# Side-chain swaps in a minibinder for a MarR family regulator

The target is a DNA-binding MarR family transcriptional regulator from Paenibacillus.

Target sequence: MESKEALEHFIMYLQTINRHLRSQMFDQQAASLTRVQWLLMRNLYRNGASTIGQLAEHLDVRSSTMSQMVDRLEKAGFAYRESSDPDARVRWVKLTEQGERVIRQTEALWAETLSEPFKQFSDAERQQLLEYMHRLSDALPSKRT

Starting binder sequence: DDEDEDENERIKENLDFFIDFLIALGAALLKEAEDKDDEELREMADRVFDLAFKLEMILEEID

This is the structural model for those sequences.
């Protein structure tokens, strides 16, 4: 009922859900990628080739930090940089075929874990949940600005 | 000393769980958006993934 008690219950329910998610997925992906690497690769997979500046602005990090993150993905064989014109001043970051396969497989696994339970909600209930998540996202402070 | 360490560890554990939940939620929303060809759901999924990324960066900075 009170706001602090409500937050504690929300976190308890998340922990229950998360134990289920981890029991389903831990054996298949836990050792090969960090979560931040997965999120960056997912962004590339869904948005396509991107410059370091585009990635940094979208994800609200410094360009130097993004360049280091991309360097790590390149070393791991998941991404590469490509020049798109003769001037070579614009370098696009792309996933390798291996990177795309990893994202496709893991995204499907994540989706599967919640798809069936999520179906119990009406469209109106889903909209309300997403509205709450949107408001939380908008309230977060930005470190770049 | 122990109070500060316990509170930070509690915050980190809760944030860690919330990030995993957001990733699963975003993936489920994206699958539904693709099945229904629903751009509004796709945009919501993208915002959920962006929130997960922001929280991951915050998690890395908690002492």
């Amino acid at each position: 009922m009170e706001s602090k008690e409500a937050l504690e219950h929300f976190i308890m329910y998340l922990q229950t859900i998360n134990r289920h998610l981890r029991s389903q997925m831990f054996d298949q992906q836990a050792a090969s990628l960090t979560r931040v690497q997965w999120l960056l690769m997912r962004n590339l997979y869904r948005n396509g080739a991107s410059t370091i500046g585009q990635l940094a602005e979208h994800l609200d990090v410094r360009s130097s930090t993004m360049s280091q993150m991309v360097d790590r993905l390149e070393k791991a064989g998941f991404a590469y940089r490509e020049s798109s014109d003769p001037d070579a001043r614009v370098r696009w970051v792309k996933l390798t075929e291996q990177g795309e396969r990893v994202i496709r497989q893991t995204e499907a696994l994540w989706a599967e874990t919640l798809s069936e339970p999520f179906k119990q909600f009406s469209d109106a209930e889903r909209q309300q949940l997403l509205e709450y998540m949107h408001r939380l996202s908008d309230a977060l402070p930005s470190k770049r600005t | 000393d122990d109070e500060d360490e316990d509170e930070n560890e509690r915050i980190k554990e809760n944030l860690d769980f919330f990030i995993d939940f957001l990733i699963a939620l975003g993936a489920a929303l994206l699958k539904e958006a693709e099945d229904k060809d629903d751009e509004e759901l796709r945009e919501m999924a993208d915002r959920v993934f962006d929130l997960a990324f922001k929280l991951e960066m915050i998690l890395e900075e908690i002492d």

All structures and binding changes described here come from computational prediction, not from laboratory measurement.

## 1. Position 19

Problem: What happens when the binder's first helix has isoleucine 19 changed to glutamate?

Solution: The swap is predicted to diminish binding greatly, so the starting design remains the running best. Ile19 rests against the target's Arg35. Glutamate might seem a natural partner for arginine, but the mutant cannot be placed reliably on the target. Perhaps the site is too sheltered for a charge.

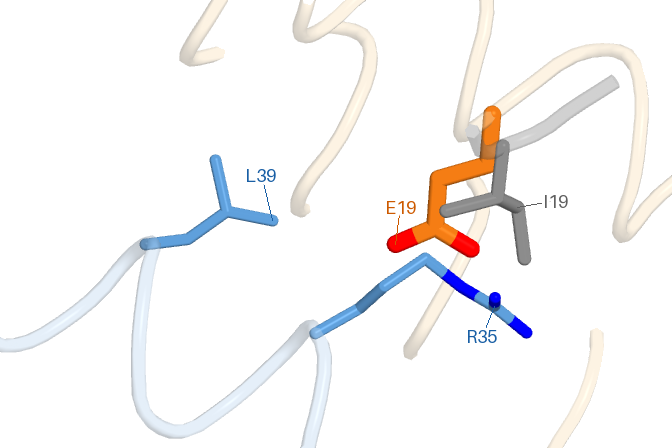
Isoleucine 19 (gray) to glutamate (orange), with the target's Arg35 and Leu39 in blue. The close-ups each come from a single predicted structure, whose polar contacts are dashed; the text goes by what most predictions agree on, which may be fewer bonds.

## 2. Positions 30 and 56

Problem: How does the binder fare with leucine 30 to phenylalanine in its first helix and glutamate 56 to arginine in its second?

Solution: It ranks worse, and both swaps are dropped. Phe30 keeps leucine's contact with the target's Arg46 but loses Glu107. Arg56 still touches the target's Val36, but the salt bridges from binder positions 56 and 16 to the target's Arg35 disappear. Repulsion between the arginines is plausible, though the two swaps cannot be judged separately.

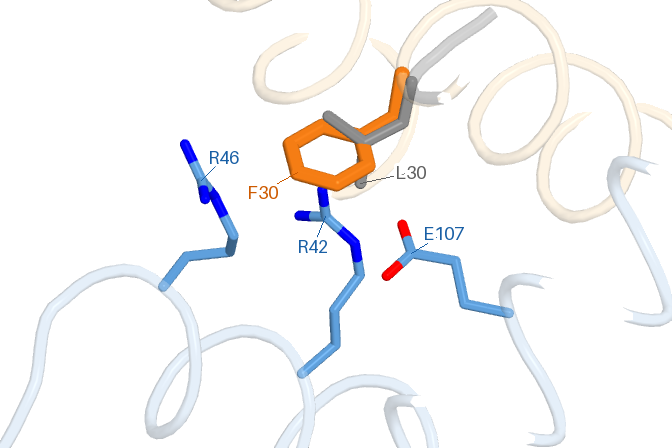
Leucine 30 to phenylalanine, with the target's Arg42, Arg46 and Glu107.

## 3. Positions 51 and 53

Problem: What follows from leucine 51 to methionine and phenylalanine 53 to histidine, both in the binder's second helix?

Solution: The pair is predicted to be tolerated, and the running best stands. Met51 touches the target's Ser137, as leucine does. The smaller, more polar His53 retains the target's Leu39 and Leu59 and adds Leu40, which may offset losing Val36, Val61 and Met69.

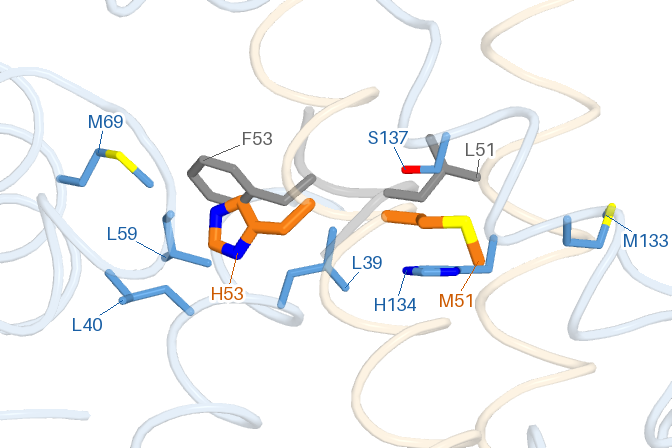
Leucine 51 to methionine and phenylalanine 53 to histidine, with target residues including Leu39, Leu40, Leu59 and Ser137.

## 4. Positions 51 and 53

Problem: What if the binder instead takes leucine 51 to isoleucine and phenylalanine 53 to tyrosine?

Solution: This mutant is a poorer predicted binder and is set aside. Ile51 only grazes the target's Ser137. Tyr53 gives up the same target residues as histidine without gaining Leu40, and the binder's Met57 parts from the target's Met69. Looser hydrophobic packing may be responsible, arising from either swap or both.

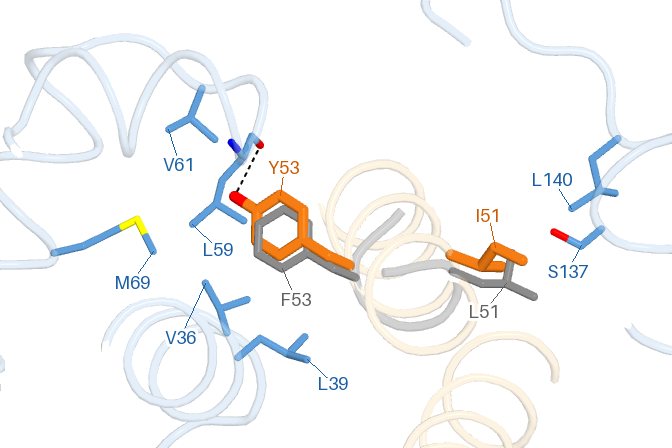
Leucine 51 to isoleucine and phenylalanine 53 to tyrosine, with target residues including Leu39, Leu59, Met69 and Ser137.

## 5. Position 28

Problem: What does a larger side chain do in the binder's first helix, with alanine 28 to leucine?

Solution: Predicted binding is about the same, so alanine stays. Ala28 touches the target's Leu114, while leucine also reaches Ser115 and Phe118. The binder's Ala24 meanwhile loses the target's Trp110, possibly cancelling any benefit.

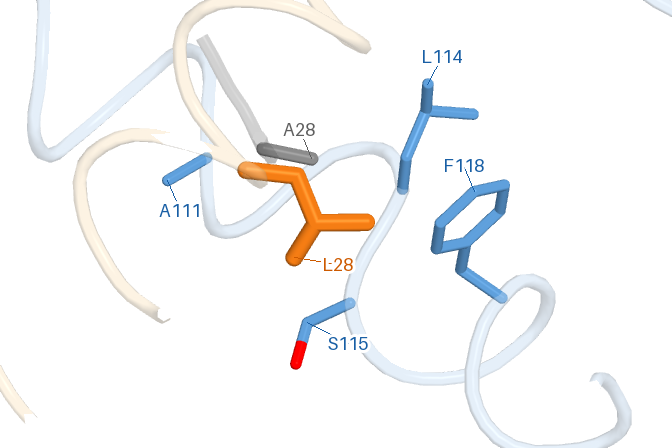
Alanine 28 to leucine, with the target's Leu114, Ser115 and Phe118.

## 6. Positions 36 and 49

Problem: How do lysine 36 to aspartate and phenylalanine 49 to tyrosine, one in each binder helix, affect the ranking?

Solution: It hardly moves, and neither swap is kept. Lys36 pairs with the target's Asp123 but also lies near its positive Arg126, so Asp36, with no lasting contact, sheds both an attraction and a repulsion. Tyr49 preserves the ring's contacts with the target's Trp38, Leu39 and Arg42 and adds a hydrogen bond to Glu107. Gains and losses may balance.

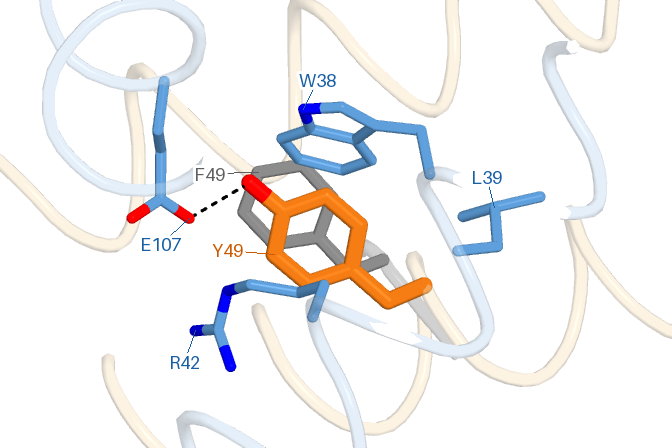
Phenylalanine 49 to tyrosine, with the target's Trp38, Leu39, Arg42 and Glu107.

## 7. Position 19

Problem: How does the binder respond to an aromatic swap, isoleucine 19 to tyrosine?

Solution: The mutant ranks far worse and is discarded. Whereas isoleucine lies against the target's Arg35, tyrosine yields no dependable model of the complex. Its ring may be too bulky, but there are no new contacts to confirm this.

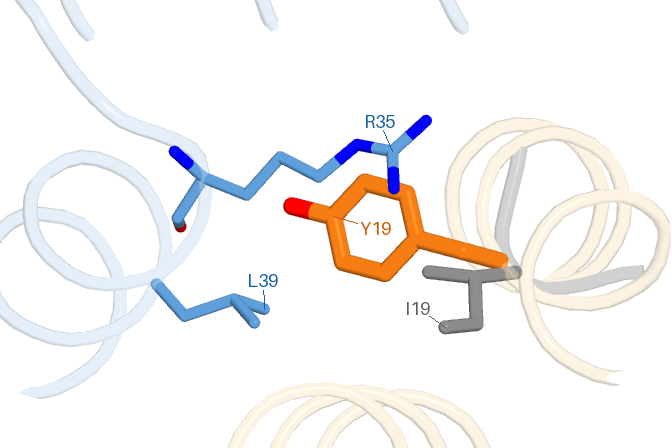
Isoleucine 19 to tyrosine, with the target's Arg35 and Leu39.

## 8. Position 23

Problem: What is the effect of isoleucine 23 to serine in the binder's first helix?

Solution: The swap is predicted to be damaging, so isoleucine stays. Ile23 nestles among the target's Arg35, Trp38, Leu39 and Trp110, which serine scarcely reaches. A small polar side chain probably leaves this largely hydrophobic pocket underfilled.

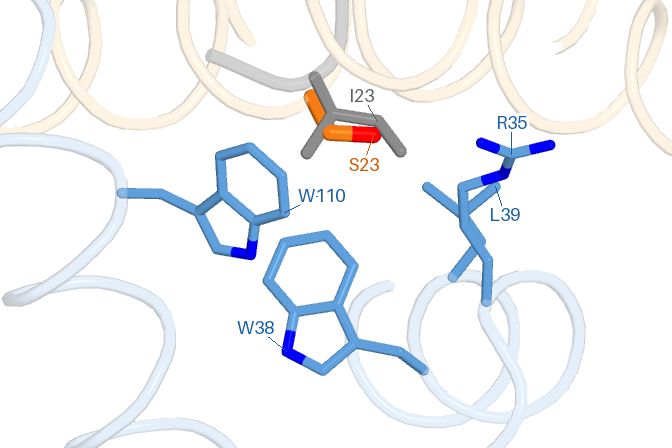
Isoleucine 23 to serine, with the target's Arg35, Trp38, Leu39 and Trp110.

## 9. Position 28

Problem: What about serine farther along that binder helix, with alanine 28 to serine?

Solution: This mutant ranks about level with the running best and is not adopted. Ser28 touches the target's Phe118 instead of Leu114. Since alanine, leucine and serine fare alike, this position seems undemanding.

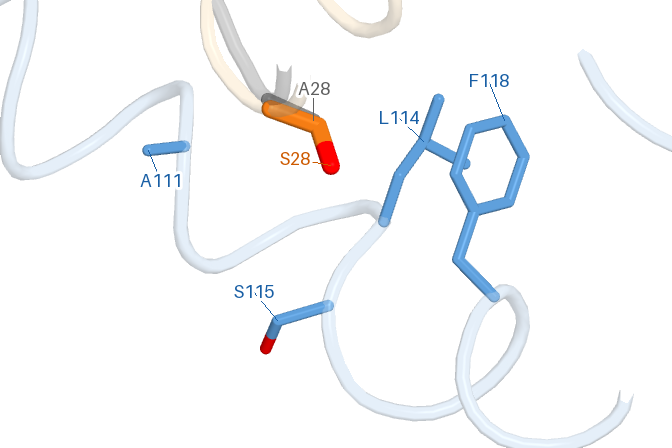
Alanine 28 to serine, with the target's Leu114, Ser115 and Phe118.

## 10. Positions 34 and 60

Problem: What comes of glutamate 34 to asparagine in the binder's first helix and glutamate 60 to aspartate in its second?

Solution: Together they are predicted to be tolerated, leaving the running best unchanged. Asn34 forfeits a salt bridge to the target's Arg46, and Asp60 loses a faint contact with the target's Val36. The bridge may be worth little, as is common where water competes for the charges.

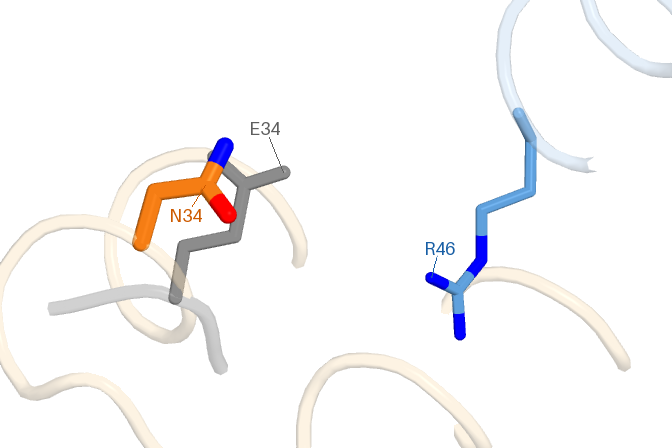
Glutamate 34 to asparagine, with the target's Arg46.

## 11. Position 46

Problem: How does aspartate 46 to isoleucine, in the binder's second helix, turn out?

Solution: It is predicted to diminish binding and is dropped. Asp46 forms a salt bridge with the target's Arg42, whereas isoleucine finds no stable partner. The binder's Asp50 also loses its packing against the target's His58. This charge pair appears to matter more than the one at binder position 34.

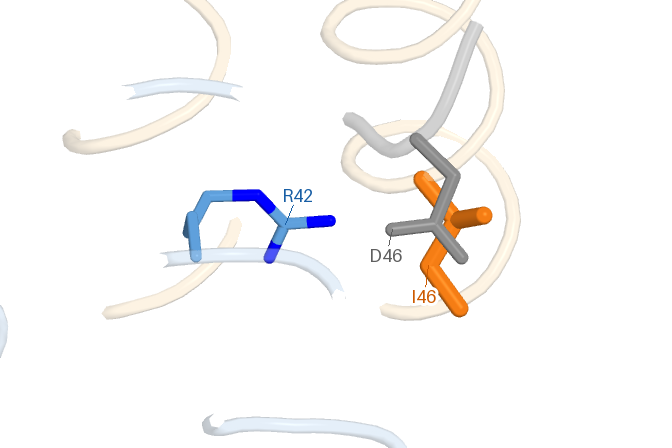
Aspartate 46 to isoleucine, with the target's Arg42.

## 12. Position 56

Problem: What happens when the binder loses a charge but keeps its shape, with glutamate 56 to glutamine?

Solution: Predicted binding is essentially unchanged, and glutamate stays. Gln56 still lies against the target's Arg35 and Val36. A hydrogen bond to Arg35 replaces the salt bridge and apparently serves about as well.

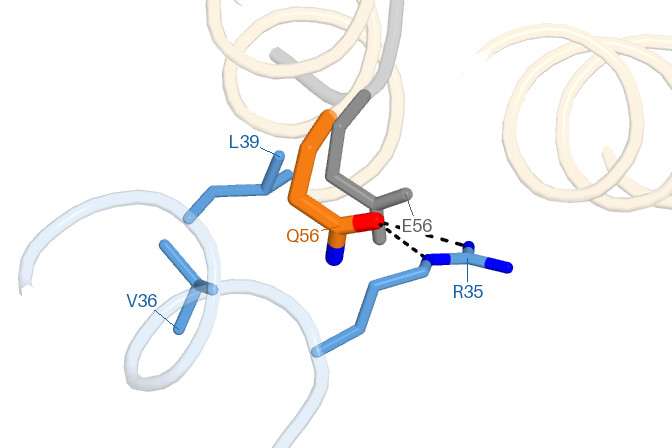
Glutamate 56 to glutamine, with the target's Arg35, Val36 and Leu39.

## 13. Position 17

Problem: What does phenylalanine 17 to methionine do in the binder's first helix?

Solution: The swap is predicted to boost binding, and this mutant becomes the running best. Phe17 contacts the target's Gln15 and Asn18. Methionine keeps both and also reaches Leu14, perhaps because its flexible chain follows the target helix more closely than a rigid ring can.

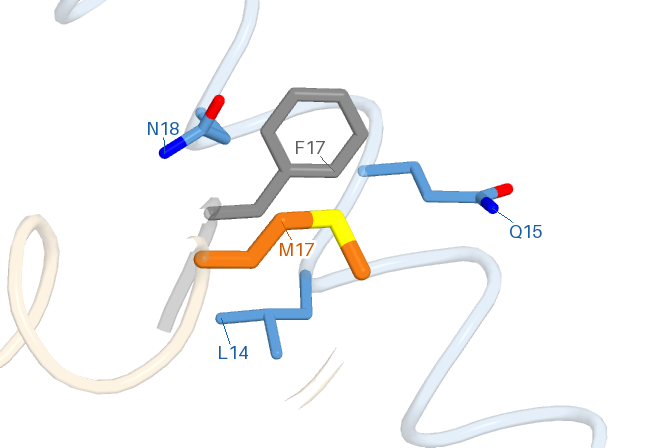
Phenylalanine 17 to methionine, with the target's Leu14, Gln15 and Asn18.

## 14. Position 24

Problem: With Met17 carried forward, how does alanine 24 to valine fare in the same binder helix?

Solution: It ranks about the same and is not retained. Valine keeps alanine's contacts with the target's Leu21 and Leu114 and adds Thr113. There seems to be room for its extra bulk, but filling that room brings no predicted benefit.

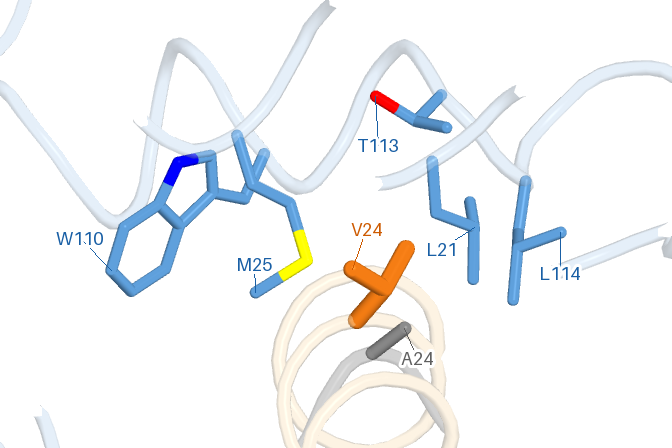
Alanine 24 to valine, with the target's Leu21, Thr113 and Leu114.

## 15. Position 52

Problem: What follows from alanine 52 to tyrosine in the binder's second helix?

Solution: The result is a much poorer predicted binder, so alanine stays. Ala52 sits against the target's Leu39. Tyrosine also touches the target's Trp38 and hydrogen-bonds to the backbone of its Arg35, but the binder's Ile23 loses Leu39. The ring may wedge into a tight space and disturb the surrounding fit.

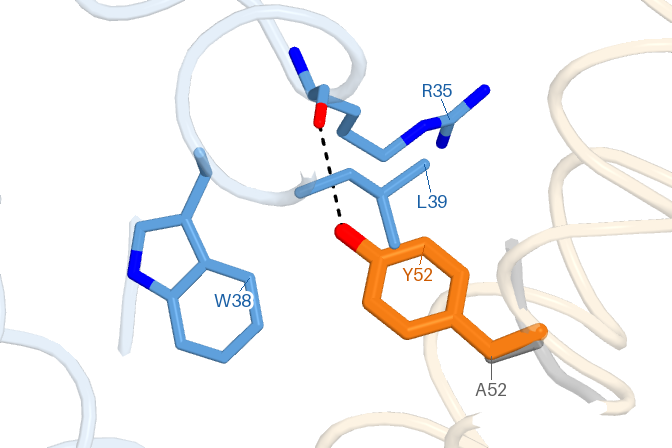
Alanine 52 to tyrosine, with the target's Arg35, Trp38 and Leu39.

## 16. Position 19

Problem: How does the binder's first helix respond to isoleucine 19 to proline?

Solution: The mutant ranks worse and is set aside. Proline still touches the target's Arg35, but the backbone hydrogen bond between the binder's Asp16 and that arginine is lost. Proline lacks an amide hydrogen and probably distorts the helix. Being compact and nonpolar may explain why it costs less than glutamate or tyrosine.

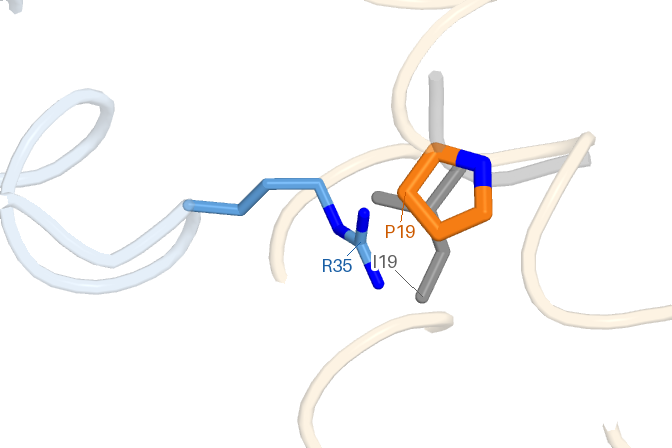
Isoleucine 19 to proline, with the target's Arg35.

## 17. Positions 25 and 44

Problem: What comes of leucine 25 to phenylalanine in the binder's first helix and methionine 44 to serine in its second?

Solution: The pair is predicted to be advantageous, and both swaps join the running best. Leu25 touches only the target's Phe118, while Phe25 also reaches Leu129, Leu130 and Met133. Ser44 retains methionine's contact with the target's Leu130. Fuller coverage of this hydrophobic patch is a plausible reason, although neither swap is tested alone.

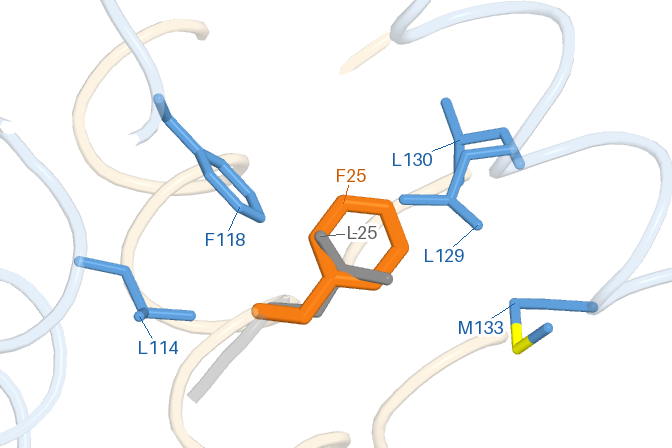
Leucine 25 to phenylalanine, with the target's Phe118, Leu129, Leu130 and Met133.

## 18. Position 50

Problem: What is the effect of aspartate 50 to leucine in the binder's second helix?

Solution: The swap is predicted to be tolerated, and the running best stands. Asp50 touches and hydrogen-bonds to the target's His58, while leucine leans on the neighboring Leu59. Trading a polar contact for a hydrophobic one seems to come out even.

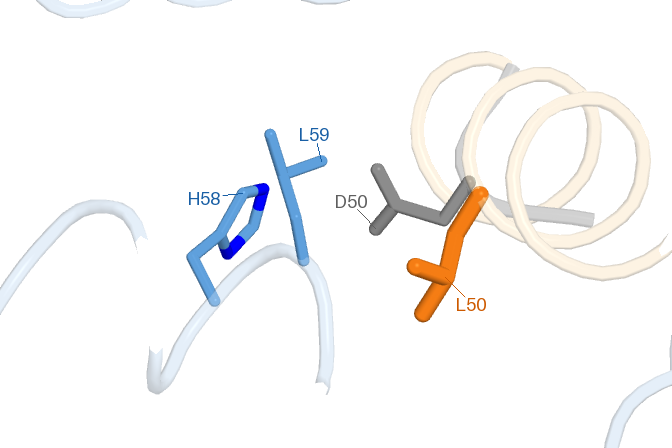
Aspartate 50 to leucine, with the target's His58 and Leu59.

## What this target wants from a binder

The best design overall carries phenylalanine 17 to methionine, leucine 25 to phenylalanine and methionine 44 to serine. It is a far better predicted binder than the start, with a confidently modelled interface.

Final binder sequence: DDEDEDENERIKENLDMFIDFLIAFGAALLKEAEDKDDEELRESADRVFDLAFKLEMILEEID

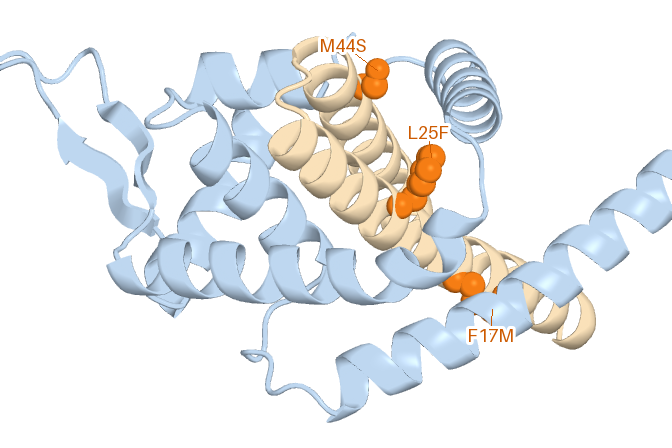
The final complex, with the target in pale blue, the binder in pale orange and side chains that differ from the start as orange spheres.

The predictions favor closely fitted nonpolar side chains around the target's Arg35, Trp38 and Leu39, with isoleucine at binder positions 19 and 23 and a small alanine at 52. They also favor flexible Met17 against the target's Leu14, and aromatic Phe25, tested only alongside Ser44, against the target's Phe118, Leu129, Leu130 and Met133. The binder's Phe53 covers another hydrophobic patch, where histidine is tolerated together with Met51, while tyrosine together with Ile51 ranks worse.

Among the binder's polar residues, the predictions favor Asp46 opposite the target's Arg42, and glutamate or glutamine at 56 opposite the target's Arg35. Binder positions 24, 28, 34, 36, 49, 50 and 60 accept the swaps tried without predicted gain, so extra contacts alone are a poor guide.

The binder changes to avoid, according to the predictions, are glutamate, tyrosine or proline at 19, a small polar residue at 23, a bulky ring at 52, a hydrophobic replacement for Asp46, and Arg56 combined with Phe30.